The target was Peptidase E from unclassified Flavobacteriaceae.

Target sequence, possibly a single domain: MSLTNFIFLFIVQLAINDSPNHEFYLSTTSVDFILDKNEIQITSQFFVDDIESLIKFQTPNTTLIFEGDQGEDTDLILRDFIHKNFKISINKKMQQIKYLGYELKGDLLVVYYETKFSNSEVFDIEVFNSFLVNFIESQKNIVHLKFKNLKKSFLLNSSNKTFQYSLEK

Starting minibinder sequence: KSKYEEIFEKIEDKLEKVENIDELIELISIVFAMSDDENLSFEYDEDTGEFTFSGGDEEFQSLLLRIAAVYRNR

Predicted structure:
């Protein structure tokens, strides 16, 4: 767990807590390339209520439990949720996502996952993100990409679930 | 009062508390979510210290540059 993840939680929490209306539905996902380890560290932040509502809708007999040692069942649900809704391709090759865990930060559910890529030079990055878009039509999914000196951010939604970034030249 | 001035007023106190570029990037992203515009993206280059904004109209992009300028000038 990196210091950067705590900073993202703090900023999102400040924006939400000061809003008099809960009218926008939002997630954020940070995609951080750790080039000396050939790793991509990924952190997603969701409103807990939105995830609980989705699970209740999809599997009405399932209750997410975030307390004590009950986290193993929640881990399986979240892992499947991440695997179904988030995909990343490096140089046109889809990467395998490894779920790492979750934690609660106030009203936010923070989910940690990663992938590895080959030692080849990265020249193309594609991200698919469909978090909650089939459940909440107005859902907006922000993706923050950090690669070397560049930080790029994209606003995705139900009509535009994919971005591609070409690094060549 | 324009909707962009209303957005600025809502985030102004948060902007004063931003301590680094990653926090600023997140705040700008929240401003994106508060708008009704689509196909929005932006880039920050750590070598030049410059933002590039894509999408939205000129007034929206002026709001984003104002936010970045306030951070830079304090």
């Amino acid at each position: 767990m990196s210091l950067t993840n705590f900073i993202f939680l703090f900023i999102v929490q400040l924006a939400i807590n000061d809003s008099p209306n809960h009218e926008f539905y939002l997630s954020t996902t940070s995609v951080d390339f750790i080039l000396d380890k050939n790793e991509i560290q990924i952190t997603s932040q969701f409103f807990v209520d939105d995830i609980e509502s989705l699970i209740k809708f999809q599997t009405p007999n399932t209750t997410l439990i975030f307390e004590g040692d009950q986290g193993e069942d929640t881990d399986l649900i979240l892992r499947d949720f991440i695997h179904k809704n988030f995909k990343i391709s490096i140089n046109k090759k889809m990467q395998q996502i490894k779920y790492l865990g979750y934690e609660l930060k106030g009203d936010l559910l923070v989910v940690y996952y990663e992938t590895k890529f080959s030692n080849s030079e990265v020249f193309d990055i594609e991200v698919f993100n469909s978090f909650l878009v089939n459940f909440i039509e107005s859902q907006k999914n922000i993706v923050h990409l950090k690669f070397k000196n560049l930080k790029k951010s994209f606003l995705l939604n139900s009509s535009n679930k994919t971005f591609q970034y070409s690094l060549e030249k | 009062k324009s909707k962009y001035e209303e957005i600025f007023e809502k985030i102004e106190d948060k902007l004063e508390k931003v301590e680094n570029i990653d926090e600023l990037i997140e705040l700008i992203s929240i401003v994106f979510a508060m708008s009704d515009d689509e196909n929005l993206s932006f880039e920050y280059d750590e070598d030049t210290g410059e933002f590039t904004f894509s999408g939205g109209d000129e007034e929206f992009q002026s709001l984003l540059l104002r936010i970045a300028a306030v951070y830079r000038n304090r």

All structures and binding changes described here were computed predictions, not experimental observations.

## Trial 1

Asp45→Arg and Glu46→Phe were together predicted to be helpful, and the variant became the baseline. In a binder loop, Phe46 gave up the glutamate's salt bridge to target Lys151 but kept the backbone hydrogen bond to Asn149 and extended its packing to Lys146 and Leu150. Binder Arg45 lost the aspartate's hydrogen bond to target Asn149. An aromatic ring lying against leucine and the hydrocarbon stems of lysines may have outweighed these polar losses, although neither substitution was tested alone.

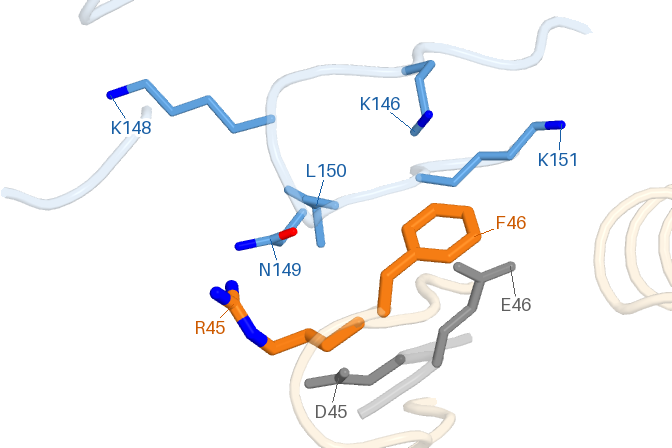
Glu46→Phe and Asp45→Arg near target Lys146, Asn149, Leu150 and Lys151, with old side chains gray, new ones orange and target residues blue. Each close-up shows one of several predicted models, with close polar atoms joined by dashes; the discussion ignores those that don't recur across predictions.

## Trial 2

With Glu26→Asp, Ser29→Ala and Phe46→Glu, predicted affinity fell. In the binder's second helix, Asp26 still hydrogen-bonded to target His144, and Ala29 still lay against Ile142. Binder Glu46 recovered the salt bridge to target Lys151 but surrendered packing on Lys146 and Leu150. That exchange, or the missing serine hydroxyl, may have contributed.

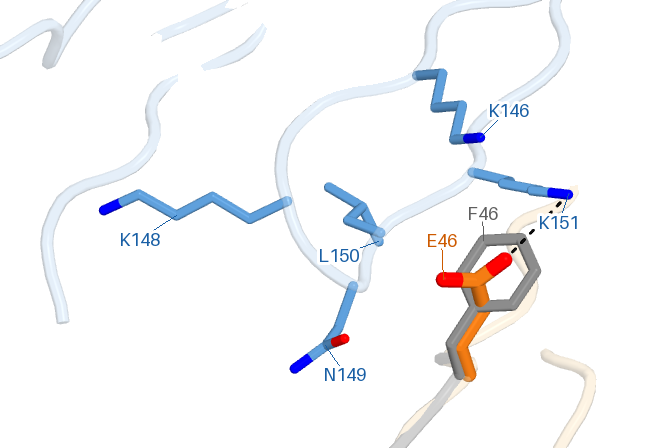
Phe46→Glu beside target Lys146, Asn149, Leu150 and Lys151.

## Trial 3

Glu23→Tyr with Leu40→Ile was predicted to be highly damaging. Binder Tyr23 added target Ile7 to an existing contact with Leu3, but Ile40, just before the binder's first strand, lost the backbone hydrogen bond to target Leu155. Isoleucine branches close to the backbone and may have disturbed the pairing between binder and target strands.

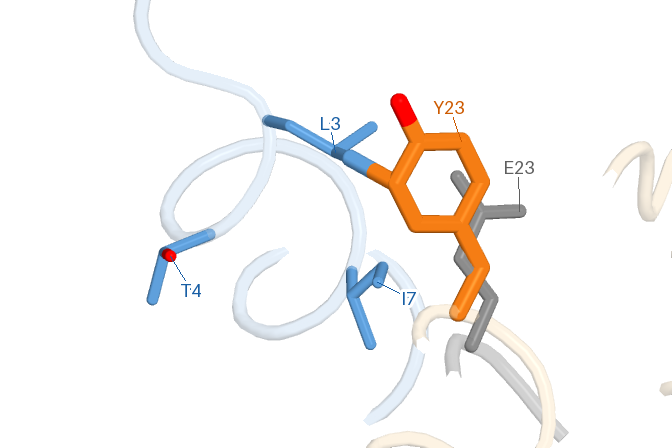
Glu23→Tyr near target Leu3, Thr4 and Ile7.

## Trial 4

The variant carrying Phe42→His and Asp47→Glu underperformed in silico. His42, in the binder's first strand, retained both the backbone hydrogen bond and the packing with target Ser153, while binder Glu47 only grazed Asn149. The binder shifted, and its helices lost contacts with target Phe10 and Phe24. The smaller, more polar ring may have supported the original arrangement less well.

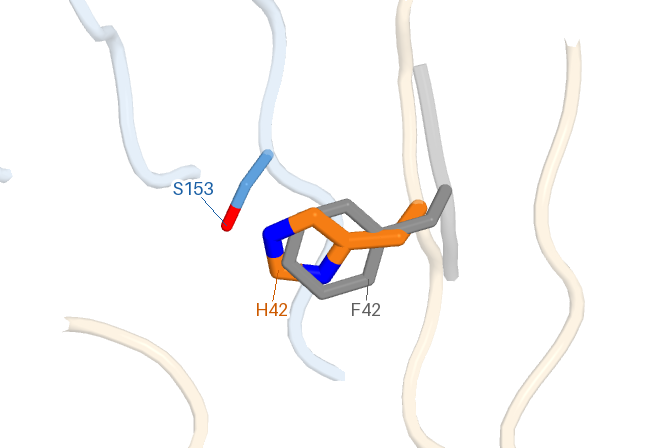
Phe42→His beside target Ser153.

## Trial 5

Met34→Tyr, Leu40→Met and Phe46→Trp were expected to hurt binding. Binder Tyr34 reached target Ile16 as well as Phe24, and Met40 preserved the backbone bond to Leu155. Despite its larger ring, binder Trp46 no longer packed against target Lys146. Extra bulk brought no predicted benefit, though the contacts did not single out a cause.

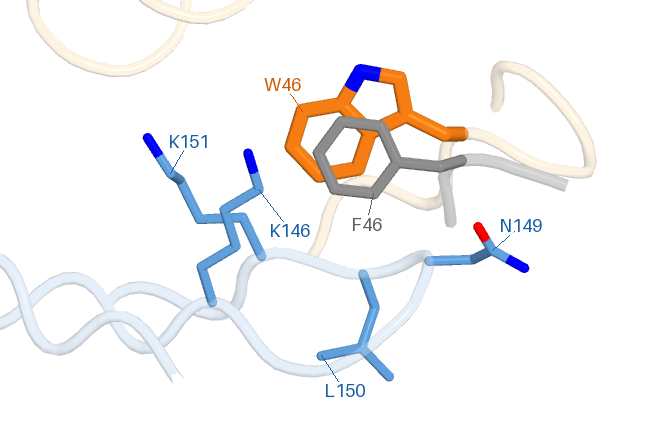
Phe46→Trp near target Lys146, Asn149, Leu150 and Lys151.

## Trial 6

Predicted affinity dropped sharply with Lys14→Val, Val18→Ser and Ile25→Leu. In the binder's first helix, Lys14 had rested on target Phe10, whereas Val14 met Phe8 in a shifted complex. Binder Ser18 scarcely reached the target, and Leu25 kept the contact with Lys151. The altered fit against the target's N-terminal helix may have been responsible.

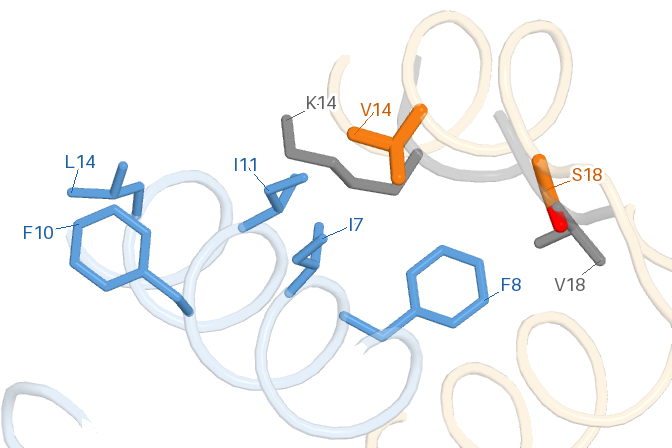
Lys14→Val and Val18→Ser near target Ile7, Phe8, Phe10, Ile11 and Leu14.

## Trial 7

Ile30→Leu, Phe32→Leu and Glu43→Asp were jointly predicted to be advantageous, and all three entered the baseline. In the binder's second helix, Leu30 added target Leu14 to the existing contact with Ile11. Binder Leu32 settled against target Leu155, which the phenylalanine had only brushed, and Leu40 regained packing there too. Binder Asp43 kept the salt bridge to target Lys152 but lost a hydrogen bond to Tyr165. A closer fit between aliphatic side chains was a plausible source of the gain.

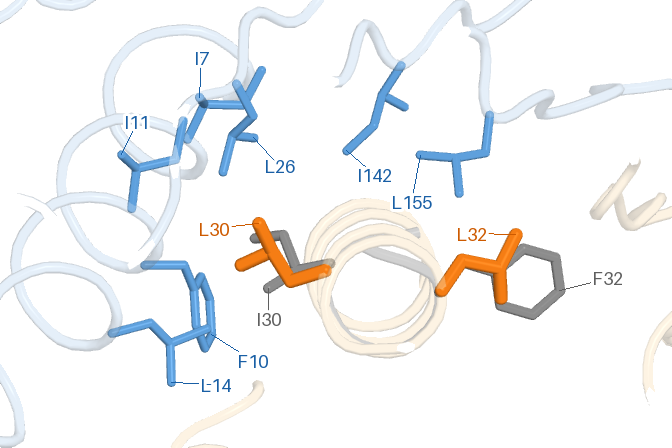
Ile30→Leu and Phe32→Leu with target Ile11, Leu14, Ile142 and Leu155.

## Trial 8

The combination of Glu26→Asp, Asp43→Glu and Phe46→Glu was predicted to be harmless, and the baseline was retained. Binder Asp26 kept the hydrogen bond to target His144, and Glu43 kept the salt bridge to Lys152, suggesting that either acid could serve at these positions. Binder Glu46 again traded packing on target Lys146 for a salt bridge to Lys151. Two of these substitutions had appeared in trial 2, so that predicted loss may have depended on Ser29→Ala or on the earlier baseline.

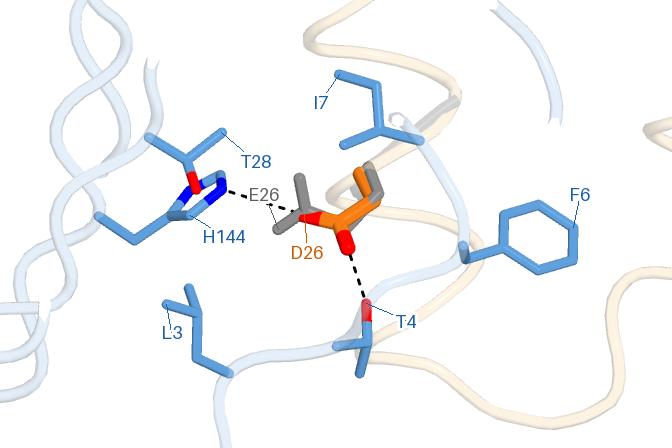
Glu26→Asp near target Phe6, Ile7, Thr28 and His144.

## Trial 9

Glu23→Gln and Ala33→Asp were predicted to be severely harmful, and no reliable complex could be modelled. In the baseline, binder Glu23 had hardly touched target Phe6, whereas the backbone of Ala33 had hydrogen-bonded to Lys140. A charged group near target Phe24 and Leu155 may have been poorly accommodated, but there were no new contacts with which to check this.

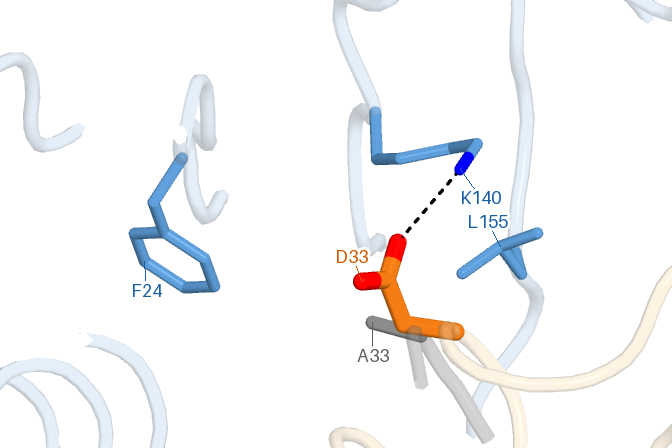
Ala33→Asp near target Phe24, Lys140 and Leu155.

## Trial 10

Leu27→Gln, Ser41→Glu and Asp47→Arg were expected to hurt greatly, and the binder's placement became uncertain. Binder Leu27 had made no persistent target contact, while Ser41 had packed on target Phe154 and Asp47 on Asn149. Glutamine may have weakened the binder's hydrophobic packing, and arginine may have been repelled by nearby target lysines; both explanations remained tentative.

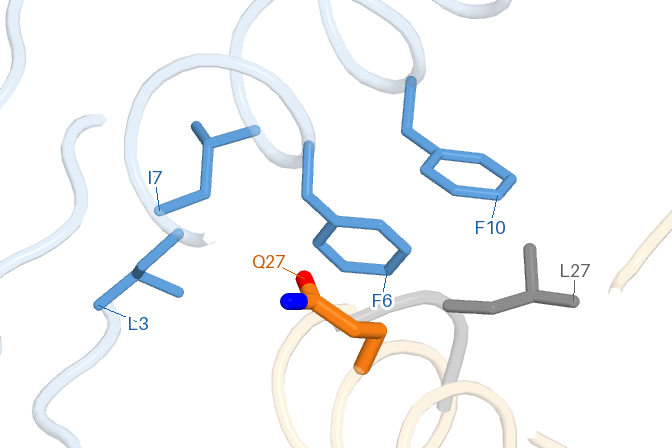
Leu27→Gln, with the variant laid onto the earlier design's pose, near target Leu3, Phe6, Ile7 and Phe10.

## Trial 11

Leu27→Met, Glu38→Gln and Leu40→Trp lowered predicted affinity. Binder Met27, like the leucine, made no lasting target contact, and Gln38 kept the hydrogen bond to target Asn157. Binder Trp40 packed on target Phe154 and Leu155 but lost the backbone bond to the latter. The complex shifted, and the hydrogen bond from binder Asn39 to target Asn160 disappeared, suggesting that tryptophan was too bulky for this end of the strand.

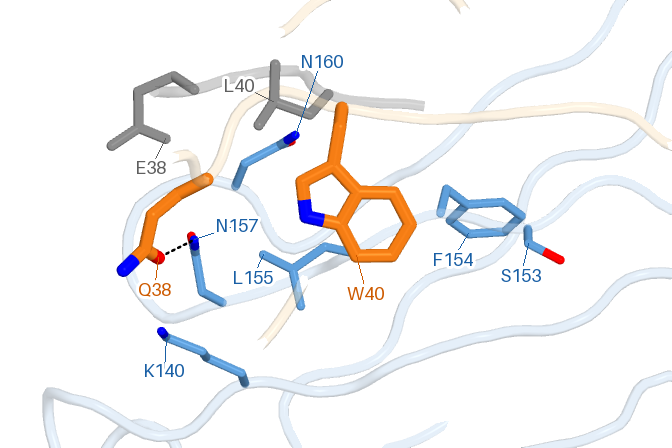
Leu40→Trp and Glu38→Gln near target Phe154, Leu155, Asn157 and Asn160.

## Trial 12

The variant with Glu26→Asn, Ala33→Ile and Asp43→Trp underperformed badly in silico and yielded no dependable binding arrangement. The substitutions removed the binder acids that had engaged target His144 and Lys152, and enlarged the alanine beside Lys140. Any of them could have mattered, although the complex had now become uncertain with both larger residues tried at binder position 33.

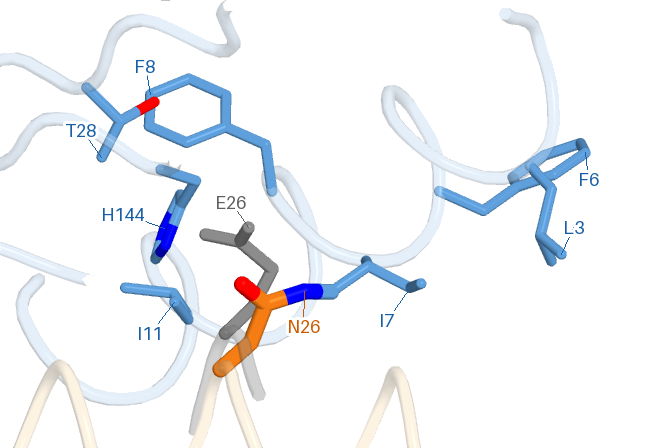
Glu26→Asn near target Phe6, Ile7, Thr28 and His144.

## Trial 13

Lys14→Phe and Asn39→Asp were predicted to be tolerated, with no gain to carry forward. Binder Phe14 did not maintain the lysine's packing on target Phe10 and Leu14, while Asp39 preserved the hydrogen bond to Asn160. Binder Leu32 and Leu40 also lost packing on target Leu155, so these hydrophobic contacts appeared dispensable in this setting.

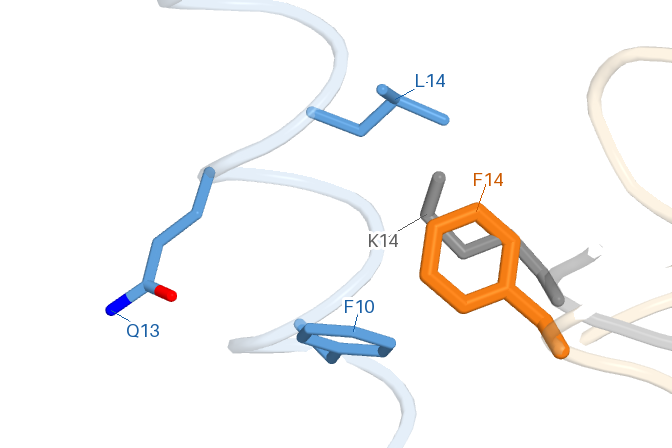
Lys14→Phe near target Phe10, Gln13 and Leu14.

## Trial 14

Leu30→Phe and Arg45→Asp left predicted affinity essentially unchanged, and neither was kept. Binder Phe30 exchanged target Ile11 and Leu14 for Leu9, Val12, Gln13, Ile16 and Phe24. Binder Asp45 packed on target Leu150, which the arginine had barely reached, while Phe46 lost packing on Lys151. The ring's broader reach gave no net advantage, and the arginine did not appear essential.

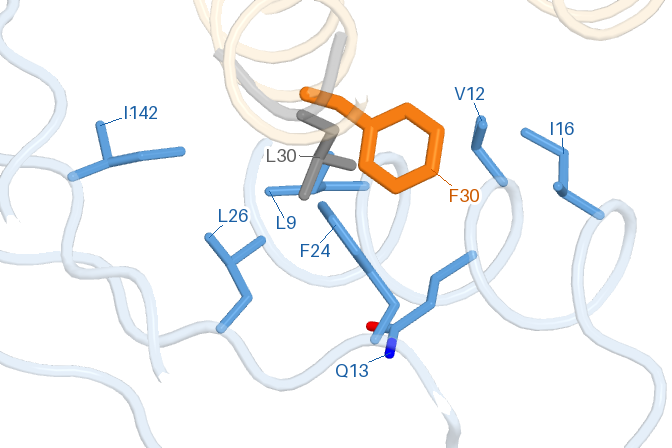
Leu30→Phe among target Leu9, Val12, Gln13, Ile16 and Phe24.

## Trial 15

Ser29→Thr with Ser35→Tyr was predicted to be harmful. Binder Thr29 touched target His144 as well as Ile142, but Tyr35, in the loop after the second helix, lost the backbone hydrogen bond to Lys140. The bond from binder Asn39 to target Asn160 also went. The large ring may have displaced a loop better suited to serine.

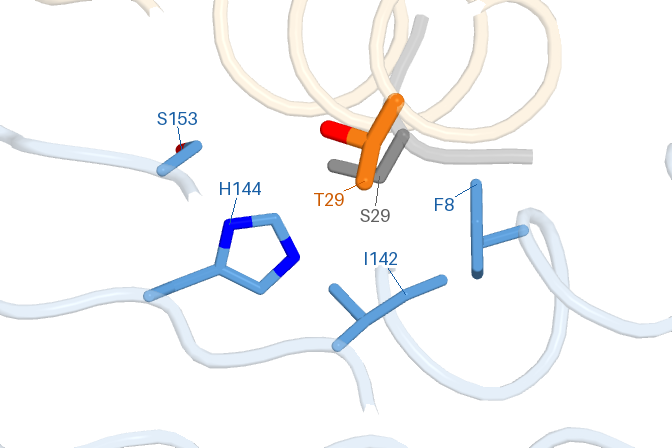
Ser29→Thr near target Ile142, His144 and Ser153.

## Trial 16

Ile11→Gln, Glu38→Lys and Phe42→Leu produced a steep fall in predicted affinity. Binder Gln11 lost a marginal contact with target Leu14, Lys38 lost the hydrogen bond to Asn157, and Leu42 kept its backbone bond to Ser153 but no longer packed there. Hydrogen bonds from binder Asn39 to target Asn160 and from binder Leu40 to target Leu155 also vanished, suggesting that this end of the strand pairing had loosened.

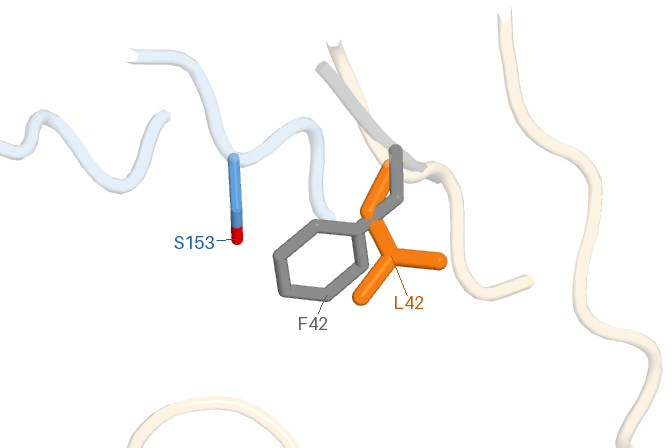
Phe42→Leu beside target Ser153.

## Trial 17

Val18→Met, Asn39→Leu and Phe46→Gln were predicted to be strongly damaging. The binder shifted, and its Met18 gained a contact with target Ile7, but Leu39 could not reproduce the hydrogen bond to Asn160. Binder Gln46 held only target Asn149, offering neither the ring's packing nor the glutamate's salt bridge to Lys151. Weakening both ends of the binder strand probably contributed.

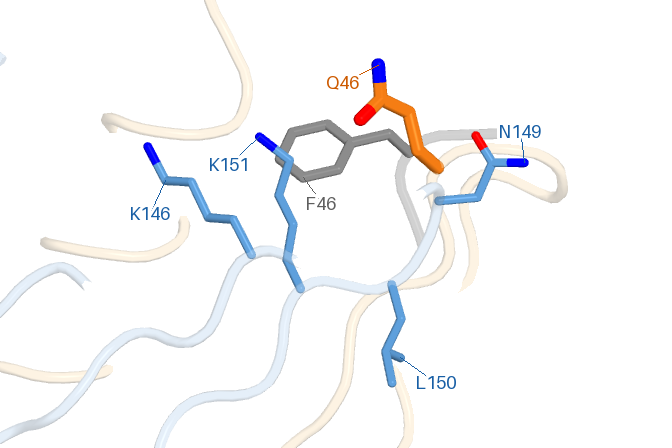
Phe46→Gln near target Lys146, Asn149, Leu150 and Lys151.

## Final design and target preferences

The best design came from trial 7 and carried Ile30→Leu, Phe32→Leu, Glu43→Asp, Asp45→Arg and Glu46→Phe. It outperformed the starting binder in silico, with a confidently modelled interface.

Final sequence: KSKYEEIFEKIEDKLEKVENIDELIELISLVLAMSDDENLSFDYRFDTGEFTFSGGDEEFQSLLLRIAAVYRNR

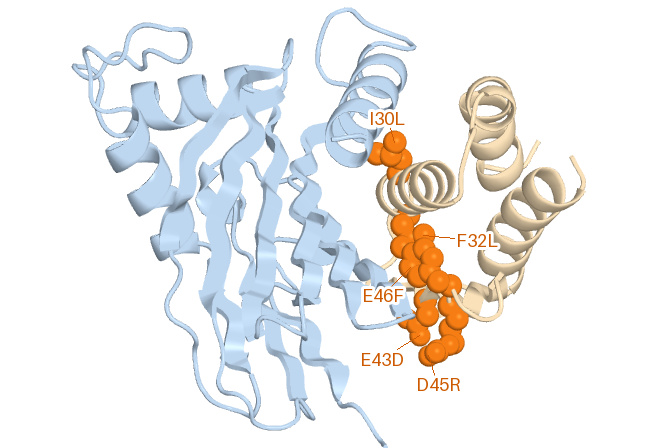
The final complex, with the target pale blue, the binder pale orange and side chains that differ from the start as orange spheres.

The predictions favored a binder that paired with the target's strand, through backbone hydrogen bonds from binder positions 40, 42, 44 and 46 to target Leu155, Ser153, Lys151 and Asn149. Along this stretch they favored Leu40, Phe42, an acid at 43 facing target Lys152, and Phe46, for which glutamate could stand in under some conditions. Hydrogen-bonding side chains at binder positions 38 and 39 suited target Asn157 and Asn160.

On the binder's second helix, the preferred pattern was an acid at 22 for target Lys151, an acid at 26 for His144, a hydrophobic residue at 30 against the N-terminal helix, and leucine at 32 against Leu155. Small residues were favored at binder positions 29, 33 and 35, beside target Ile142 and Lys140.

Because substitutions were always combined, these preferences remained inferences. The predictions argued against enlarging binder Ala33 or Ser35, placing isoleucine or tryptophan at 40, removing the hydrogen-bonding groups at 38 and 39, and adding bulk at the expense of backbone pairing.